Substitutions in a minibinder against immunity protein Imm1

The target was immunity protein Imm1 from Pseudonocardiaceae.

Target sequence: MAQGLKVYYDAGHADDPVVVTTPQQVRELLATVRDKHPAGNAVLLTIVHAEDPWSSELNAGLDGDVGVLHYSGEDHPDGAYSHSRMPSNSEPVIYYYVTADTEFPPDSEVTAADVEDAVVAYLATNQRPETVPWQTGHRPPQGPE

Starting binder sequence: RHYSMTLRNAAKVEDPTVQELYDKFEALVEEAEEGGEEAEERMKETLDELRKAYIAYLAAQAQ

All structures and binding effects described here were computed, and none was measured.

1. The p.Arg8Gln mutant was predicted to keep the affinity of the parent sequence. In binder helix 1, Arg8 had hydrogen-bonded to target His70 and Tyr81, whereas the shorter glutamine rested against target Pro140. Those hydrogen bonds therefore appeared dispensable. The substitution was not carried forward.

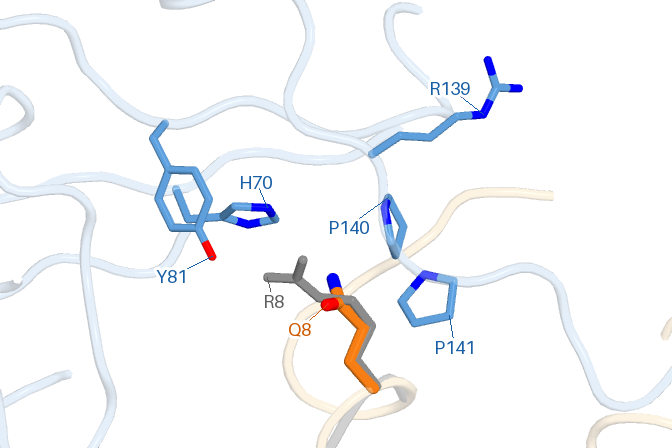
Close-up of p.Arg8Gln, with the old side chain in gray, the new one in orange, and target residues including His70, Tyr81 and Pro140 in blue. Dashes in these pictures mark polar contacts in a single prediction; the discussion ignores those that don't recur across predictions.

2. In the predictions, p.His2Leu/p.Thr6Lys seemed to diminish affinity. His2, in the binder's N-terminal loop, had hydrogen-bonded to target Ser72 and the backbone of Trp54 and Ser56. Leucine, with no polar side-chain atoms, touched only target Gly73. In helix 1, Lys6 traded threonine's side-chain bond to target Glu57 for bonds to Thr46 and Asn59. Either change could have been responsible, and both were dropped.

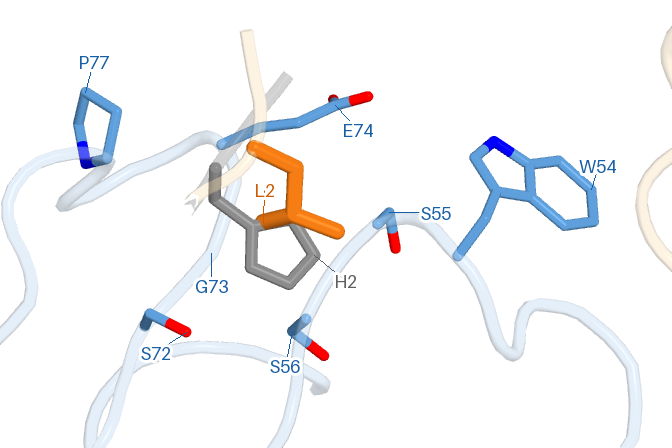
Close-up of p.His2Leu with target Trp54, Ser56, Ser72 and Gly73.

3. I called p.Arg51Met/p.Tyr54Leu neutral for predicted binding. In binder helix 3, Met51 gave up arginine's salt bridge to target Glu57 and hydrogen bond to the Pro53 backbone, but lay against Tyr8 and Val48. Binder Leu54 only grazed target Tyr97, where tyrosine had packed. New contacts, including a salt bridge from binder Asp48 to target Lys6, may have offset the losses. The parent sequence was retained.

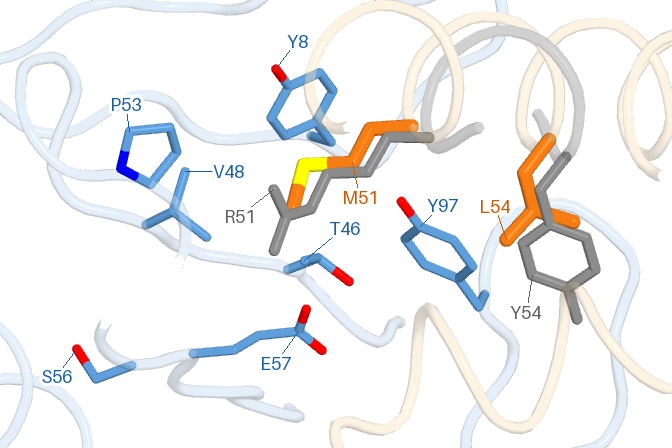
Close-up of p.Arg51Met/p.Tyr54Leu with target Tyr8, Val48, Glu57 and Tyr97.

4. The p.Ser4Tyr/p.Lys44Arg mutant was expected to lose affinity. In the binder loop, Tyr4 bonded to the backbone of target Trp54, Ser55 and Ser56, while binder His2 lost contacts with that same stretch. This suggested that the two rings competed for one site. Arg44 in helix 3 met target Trp54 as lysine had, though its effect could not be separated. Neither was kept.

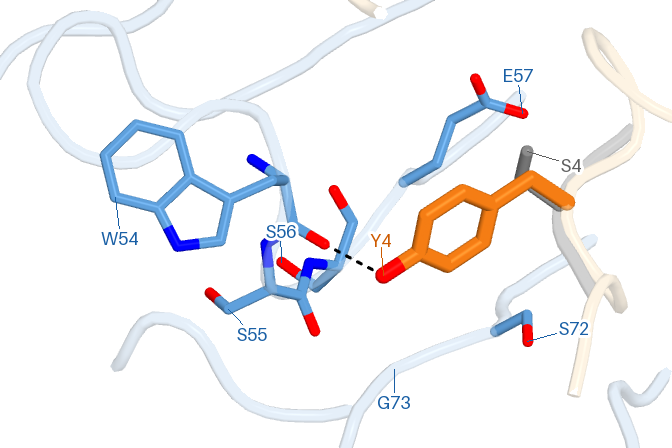
Close-up of p.Ser4Tyr with target Trp54, Ser55, Ser56 and Glu57.

5. Modelled affinity seemed intact after p.His2Gln/p.Leu47Thr. Gln2 in the binder loop touched less of the target than histidine had, but its amide preserved the hydrogen bond to the target Trp54 backbone. In helix 3, the smaller Thr47 still reached that tryptophan. Keeping these contacts may have been enough, and the parent sequence stayed unchanged.

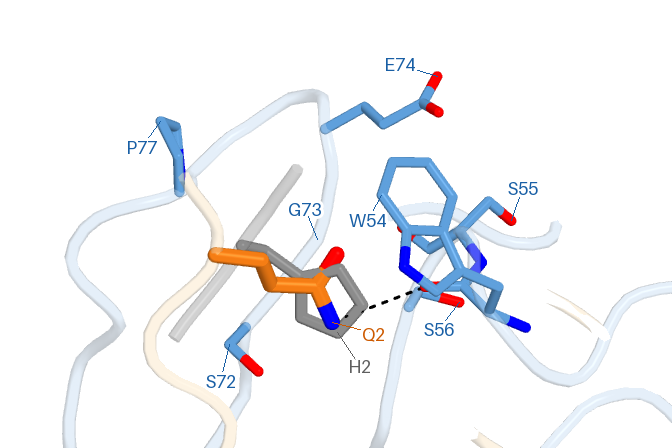
Close-up of p.His2Gln with target Trp54, Ser72 and Gly73.

6. I counted p.Tyr54Glu/p.Ile55Pro as a loss for predicted binding. In binder helix 3, Glu54 had no lasting contact where tyrosine had met target Tyr97. Ile55 had nestled among target Tyr8, Ala11, Ala14 and Tyr97, but proline reached only Ala14. Lost nonpolar packing and proline's tendency to disrupt helices were both plausible causes. The pair was discarded.

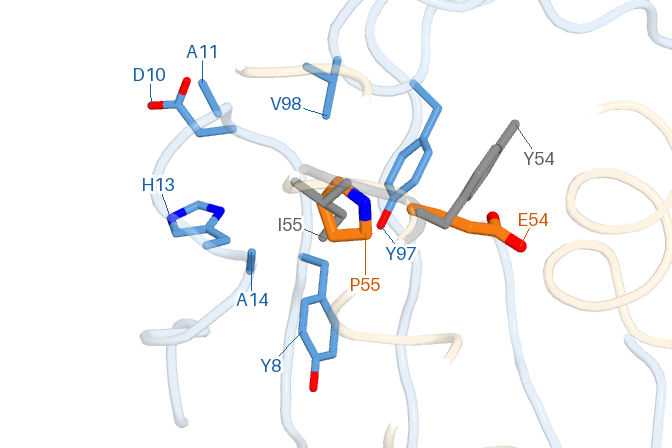
Close-up of p.Tyr54Glu/p.Ile55Pro with target Tyr8, Ala11, Ala14 and Tyr97.

7. The p.Ile55Val mutant was computed to bind about as well as the parent sequence. Valine, one carbon smaller, lost target Ala11 but still joined helix 3 to target Tyr8, Ala14 and Tyr97. The patch apparently tolerated a smaller branched, nonpolar side chain. Isoleucine was retained.

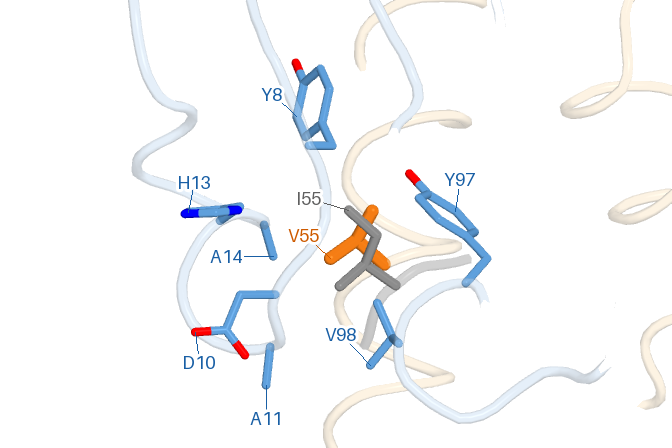
Close-up of p.Ile55Val with target Tyr8, Ala11, Ala14 and Tyr97.

8. The pair p.Arg51Thr/p.Leu58Glu seemed to lower predicted affinity. In helix 3, the short Thr51 still touched target Tyr8, but lost the bonds to Glu57 and Pro53 with nothing in exchange. Binder Glu58 gained a hydrogen bond to target Thr99, yet lost Tyr97 and placed a charge beside nonpolar Val98 and Ala100. Both changes may have been costly, and neither was kept.

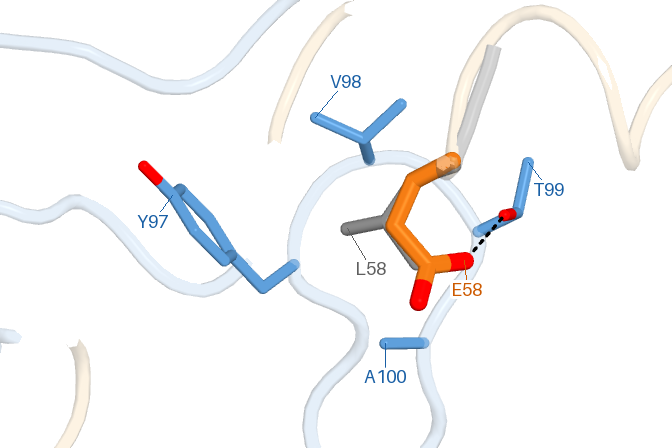
Close-up of p.Leu58Glu with target Tyr97, Val98, Thr99 and Ala100.

9. I called p.Arg51Tyr/p.Leu58His a winner for predicted binding. In helix 3, Tyr51 lay against target Tyr8, Thr46, Val48 and Glu57, replacing the salt bridge to Glu57 with a hydrogen bond. A ring tipped with a hydroxyl plausibly suited this partly nonpolar, partly charged surface. Binder His58 kept the backbone bond to target Thr99 and contact with Ala100, but lost Tyr97 and Val98. The contacts pointed toward tyrosine, although this mutant did not separate the two effects. Both substitutions entered the parent sequence.

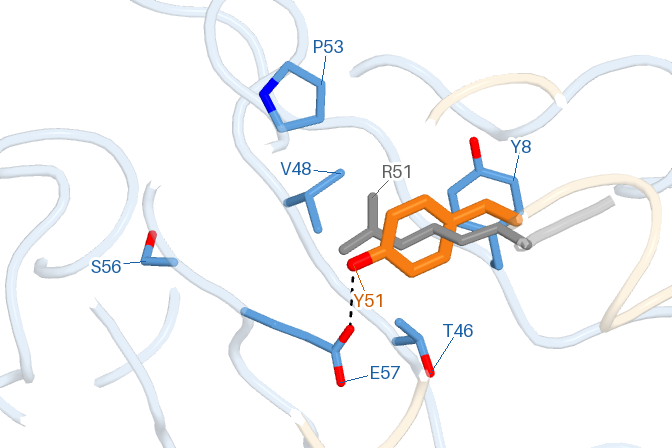
Close-up of p.Arg51Tyr with target Tyr8, Thr46, Val48 and Glu57.

10. The p.Leu47Trp/p.Ala59Phe mutant was predicted to suffer a large loss of affinity. In helix 3, Leu47 had fitted against target Pro53 and Trp54, which tryptophan only skimmed, and nearby binder Lys44 and Tyr51 also lost packing. Binder Phe59 kept target Ala11 and added Val98. Excess bulk at either position may have disturbed the seating of the helix. Both were rejected.

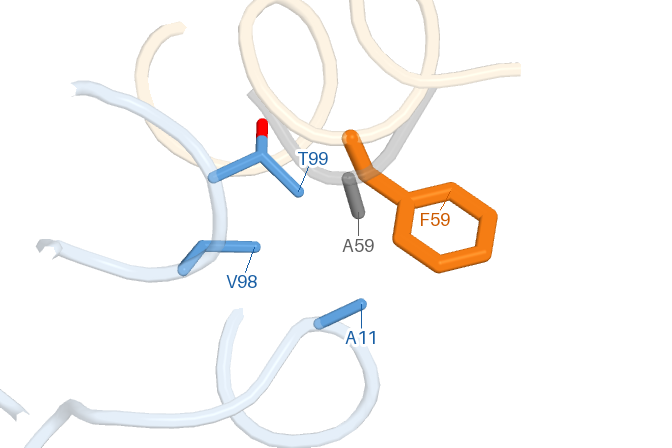
Close-up of p.Ala59Phe with target Ala11, Val98 and Thr99.

11. In the model, p.Arg1Tyr/p.Ala59Phe seemed to weaken binding. At the binder's N-terminus, tyrosine made only glancing contact, as arginine had. Phe59 still met target Ala11, but neighbouring binder His58 lost its backbone bond to target Thr99 while gaining Tyr97 and Val98. A second decline with Phe59 cast suspicion on bulk at this end of helix 3, without isolating it. The parent sequence stood.

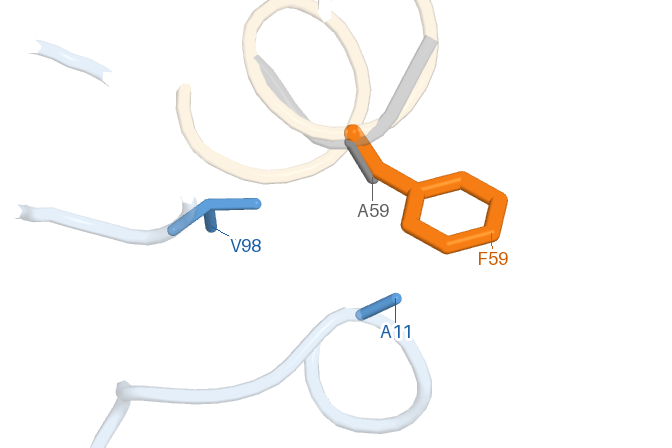
Close-up of p.Ala59Phe with target Ala11 and Val98.

12. I judged p.Lys52Arg neutral for computed binding. In helix 3, lysine had leaned on target Ala14. Arginine added contact with target Pro17 and a hydrogen bond to the Asp15 backbone, but brought its positive charge near target Lys6. Repulsion may have cancelled the benefit, and the mutant was not adopted.

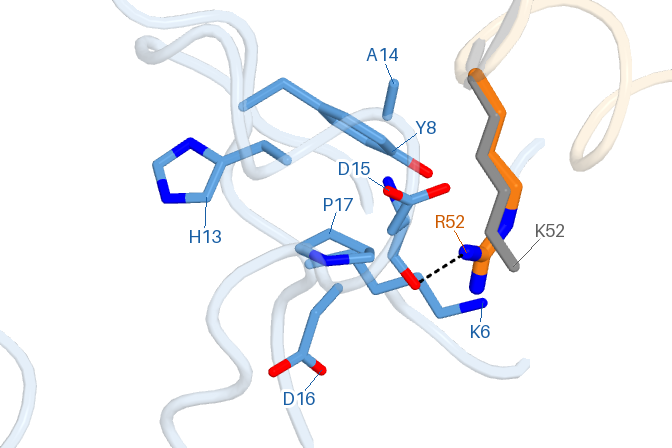
Close-up of p.Lys52Arg with target Lys6, Ala14, Asp15 and Pro17.

13. The p.Ile55Val/p.Ala56Lys mutant was expected to match the affinity of the parent sequence. In helix 3, Val55 covered less of the target than isoleucine but kept Tyr8, Ala14 and Tyr97. Binder Lys56 reached target Ala14, which alanine had scarcely touched. The result fitted the earlier tolerance of valine, and neither substitution was taken forward.

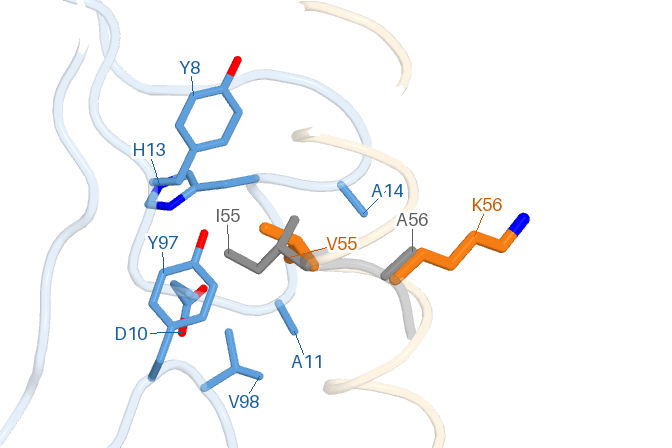
Close-up of p.Ile55Val/p.Ala56Lys with target Tyr8, His13, Ala14 and Tyr97.

14. The pair p.Lys44Arg/p.Ala56Ile seemed to reduce modelled affinity. In helix 3, Arg44 lay on target Trp54 instead of Glu51 and Pro53, while Ile56 pressed against target Ala14. Between them, binder Tyr51 and Ile55 lost packing with target Glu57 and Tyr8, respectively. The new contacts may have come at the expense of more useful central ones. Both substitutions were dropped.

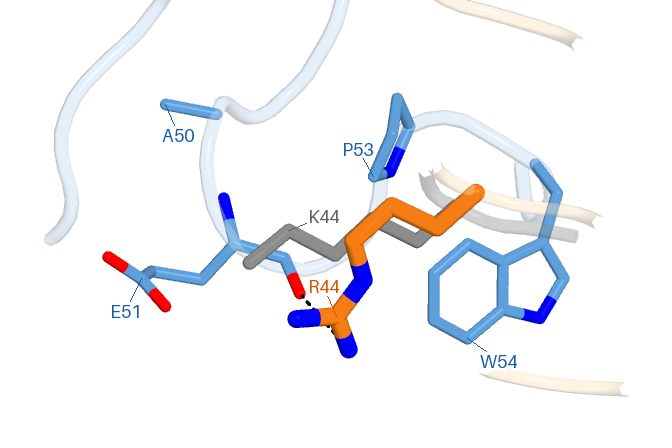
Close-up of p.Lys44Arg with target Glu51, Pro53 and Trp54.

15. I counted p.Lys52Gln as a gain for predicted binding. Glutamine preserved the contact between helix 3 and target Ala14 and added a hydrogen bond to the target Asp15 backbone. Arginine had made that bond in mutant 12 without benefit, so the advantage may have lain in making it with no positive charge near target Lys6. Gln52 joined the parent sequence.

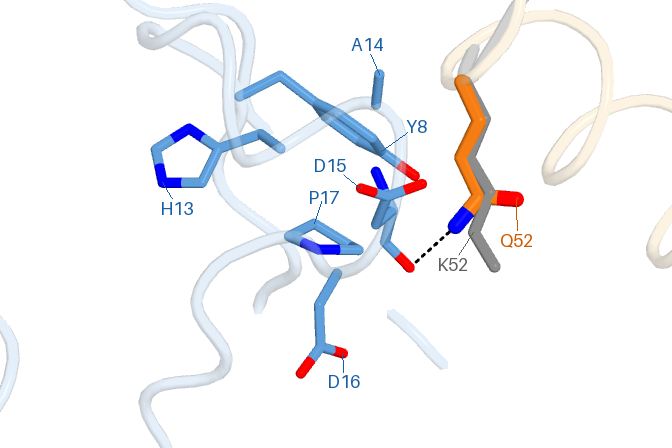
Close-up of p.Lys52Gln with target Ala14, Asp15 and Pro17.

16. The p.Gln52Arg/p.His58Leu mutant was predicted to gain affinity. In helix 3, Arg52 bonded to the backbone of target Ala14 as well as Asp15, and reached Pro17. Binder Leu58 recovered the nonpolar packing against target Tyr97 and Val98. This sequence differed from mutant 12 only at position 58, which supported leucine over histidine there. Whether arginine itself improved on glutamine remained unresolved. Both substitutions entered the parent sequence.

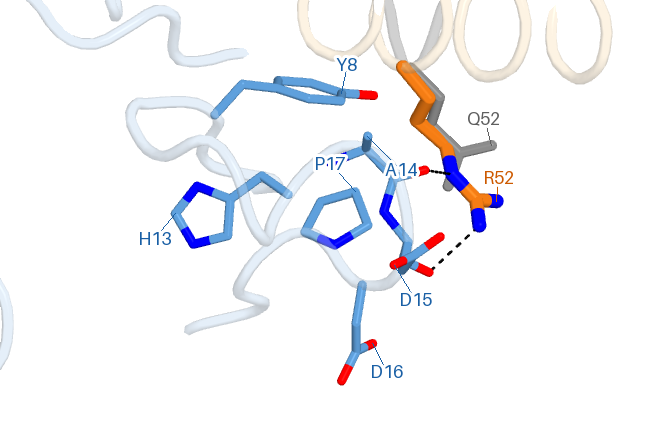
Close-up of p.Gln52Arg with target Ala14, Asp15 and Pro17.

17. The pair p.Glu40Arg/p.Tyr51Arg seemed to diminish predicted affinity sharply. In helix 3, Arg40 formed a salt bridge with target Glu74, where glutamate had made no stable contact. Arg51 regained its bridge to target Glu57 but lacked tyrosine's packing against Thr46 and Glu57. Binder Ser4 and Thr6 also lost hydrogen bonds to target Glu57 and Thr46, respectively. Salt bridges apparently could not replace the ring and the bonds around it, though Arg40 may have contributed to the loss. Neither was kept.

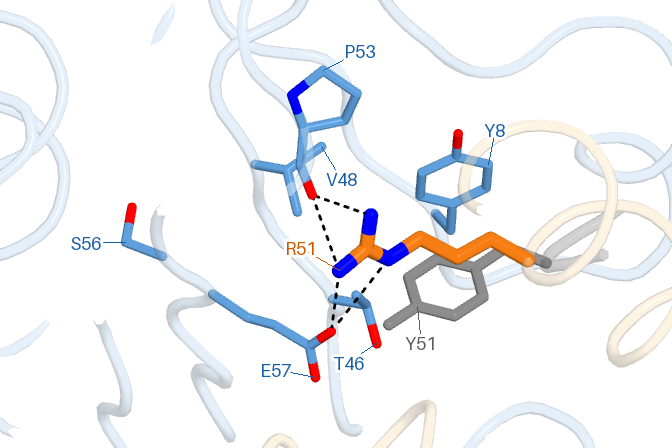
Close-up of p.Tyr51Arg with target Tyr8, Thr46, Pro53 and Glu57.

The best design overall was mutant 16, predicted to bind far better than the starting sequence, with a confidently modelled interface. Because position 58 had returned to leucine, its net change was p.Arg51Tyr/p.Lys52Arg.

Final binder sequence: RHYSMTLRNAAKVEDPTVQELYDKFEALVEEAEEGGEEAEERMKETLDELYRAYIAYLAAQAQ

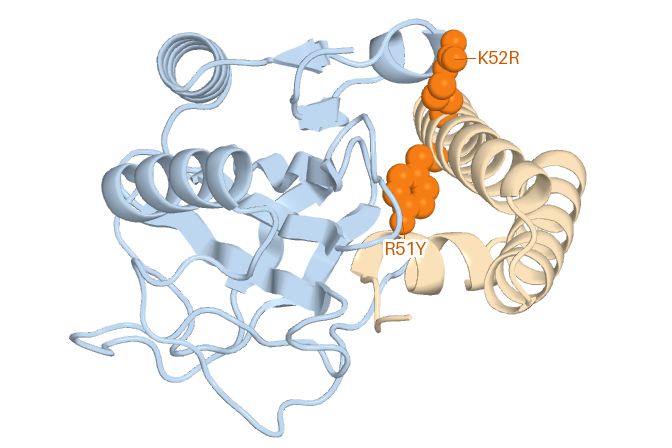
The whole final complex, with the target in pale blue, the binder in pale orange, and the side chains that differ from the start as orange spheres.

The predictions favored a binder that laid helix 3 across target Tyr8, Ala14 and Tyr97. At binder position 51 they pointed to tyrosine, which combined ring packing with a hydrogen bond to target Glu57, although it was never changed alone. Position 52 suited a long hydrogen-bond donor reaching the target Asp15 backbone: glutamine helped by itself, while arginine was neutral alone but present in the best design. Position 55 suited isoleucine or valine, and position 58 leucine against target Tyr97, Val98 and Ala100.

At the binder's N-terminal end, the predictions favored histidine or glutamine at position 2, bonding to the target Trp54 backbone, and small hydroxyl side chains at 4 and 6 beside target Glu57. Binder Met5 sat among target His70, Tyr81 and Phe104 but was never varied, and binder Arg8 appeared replaceable.

The changes to avoid all came from paired substitutions, so each was less certain individually. The predictions disfavored large rings at binder positions 4, 47 and 59, glutamate at 54 or 58, proline at 55, and arginine at 44. They also gave no reward for adding salt bridges at the cost of close packing in the middle of the interface.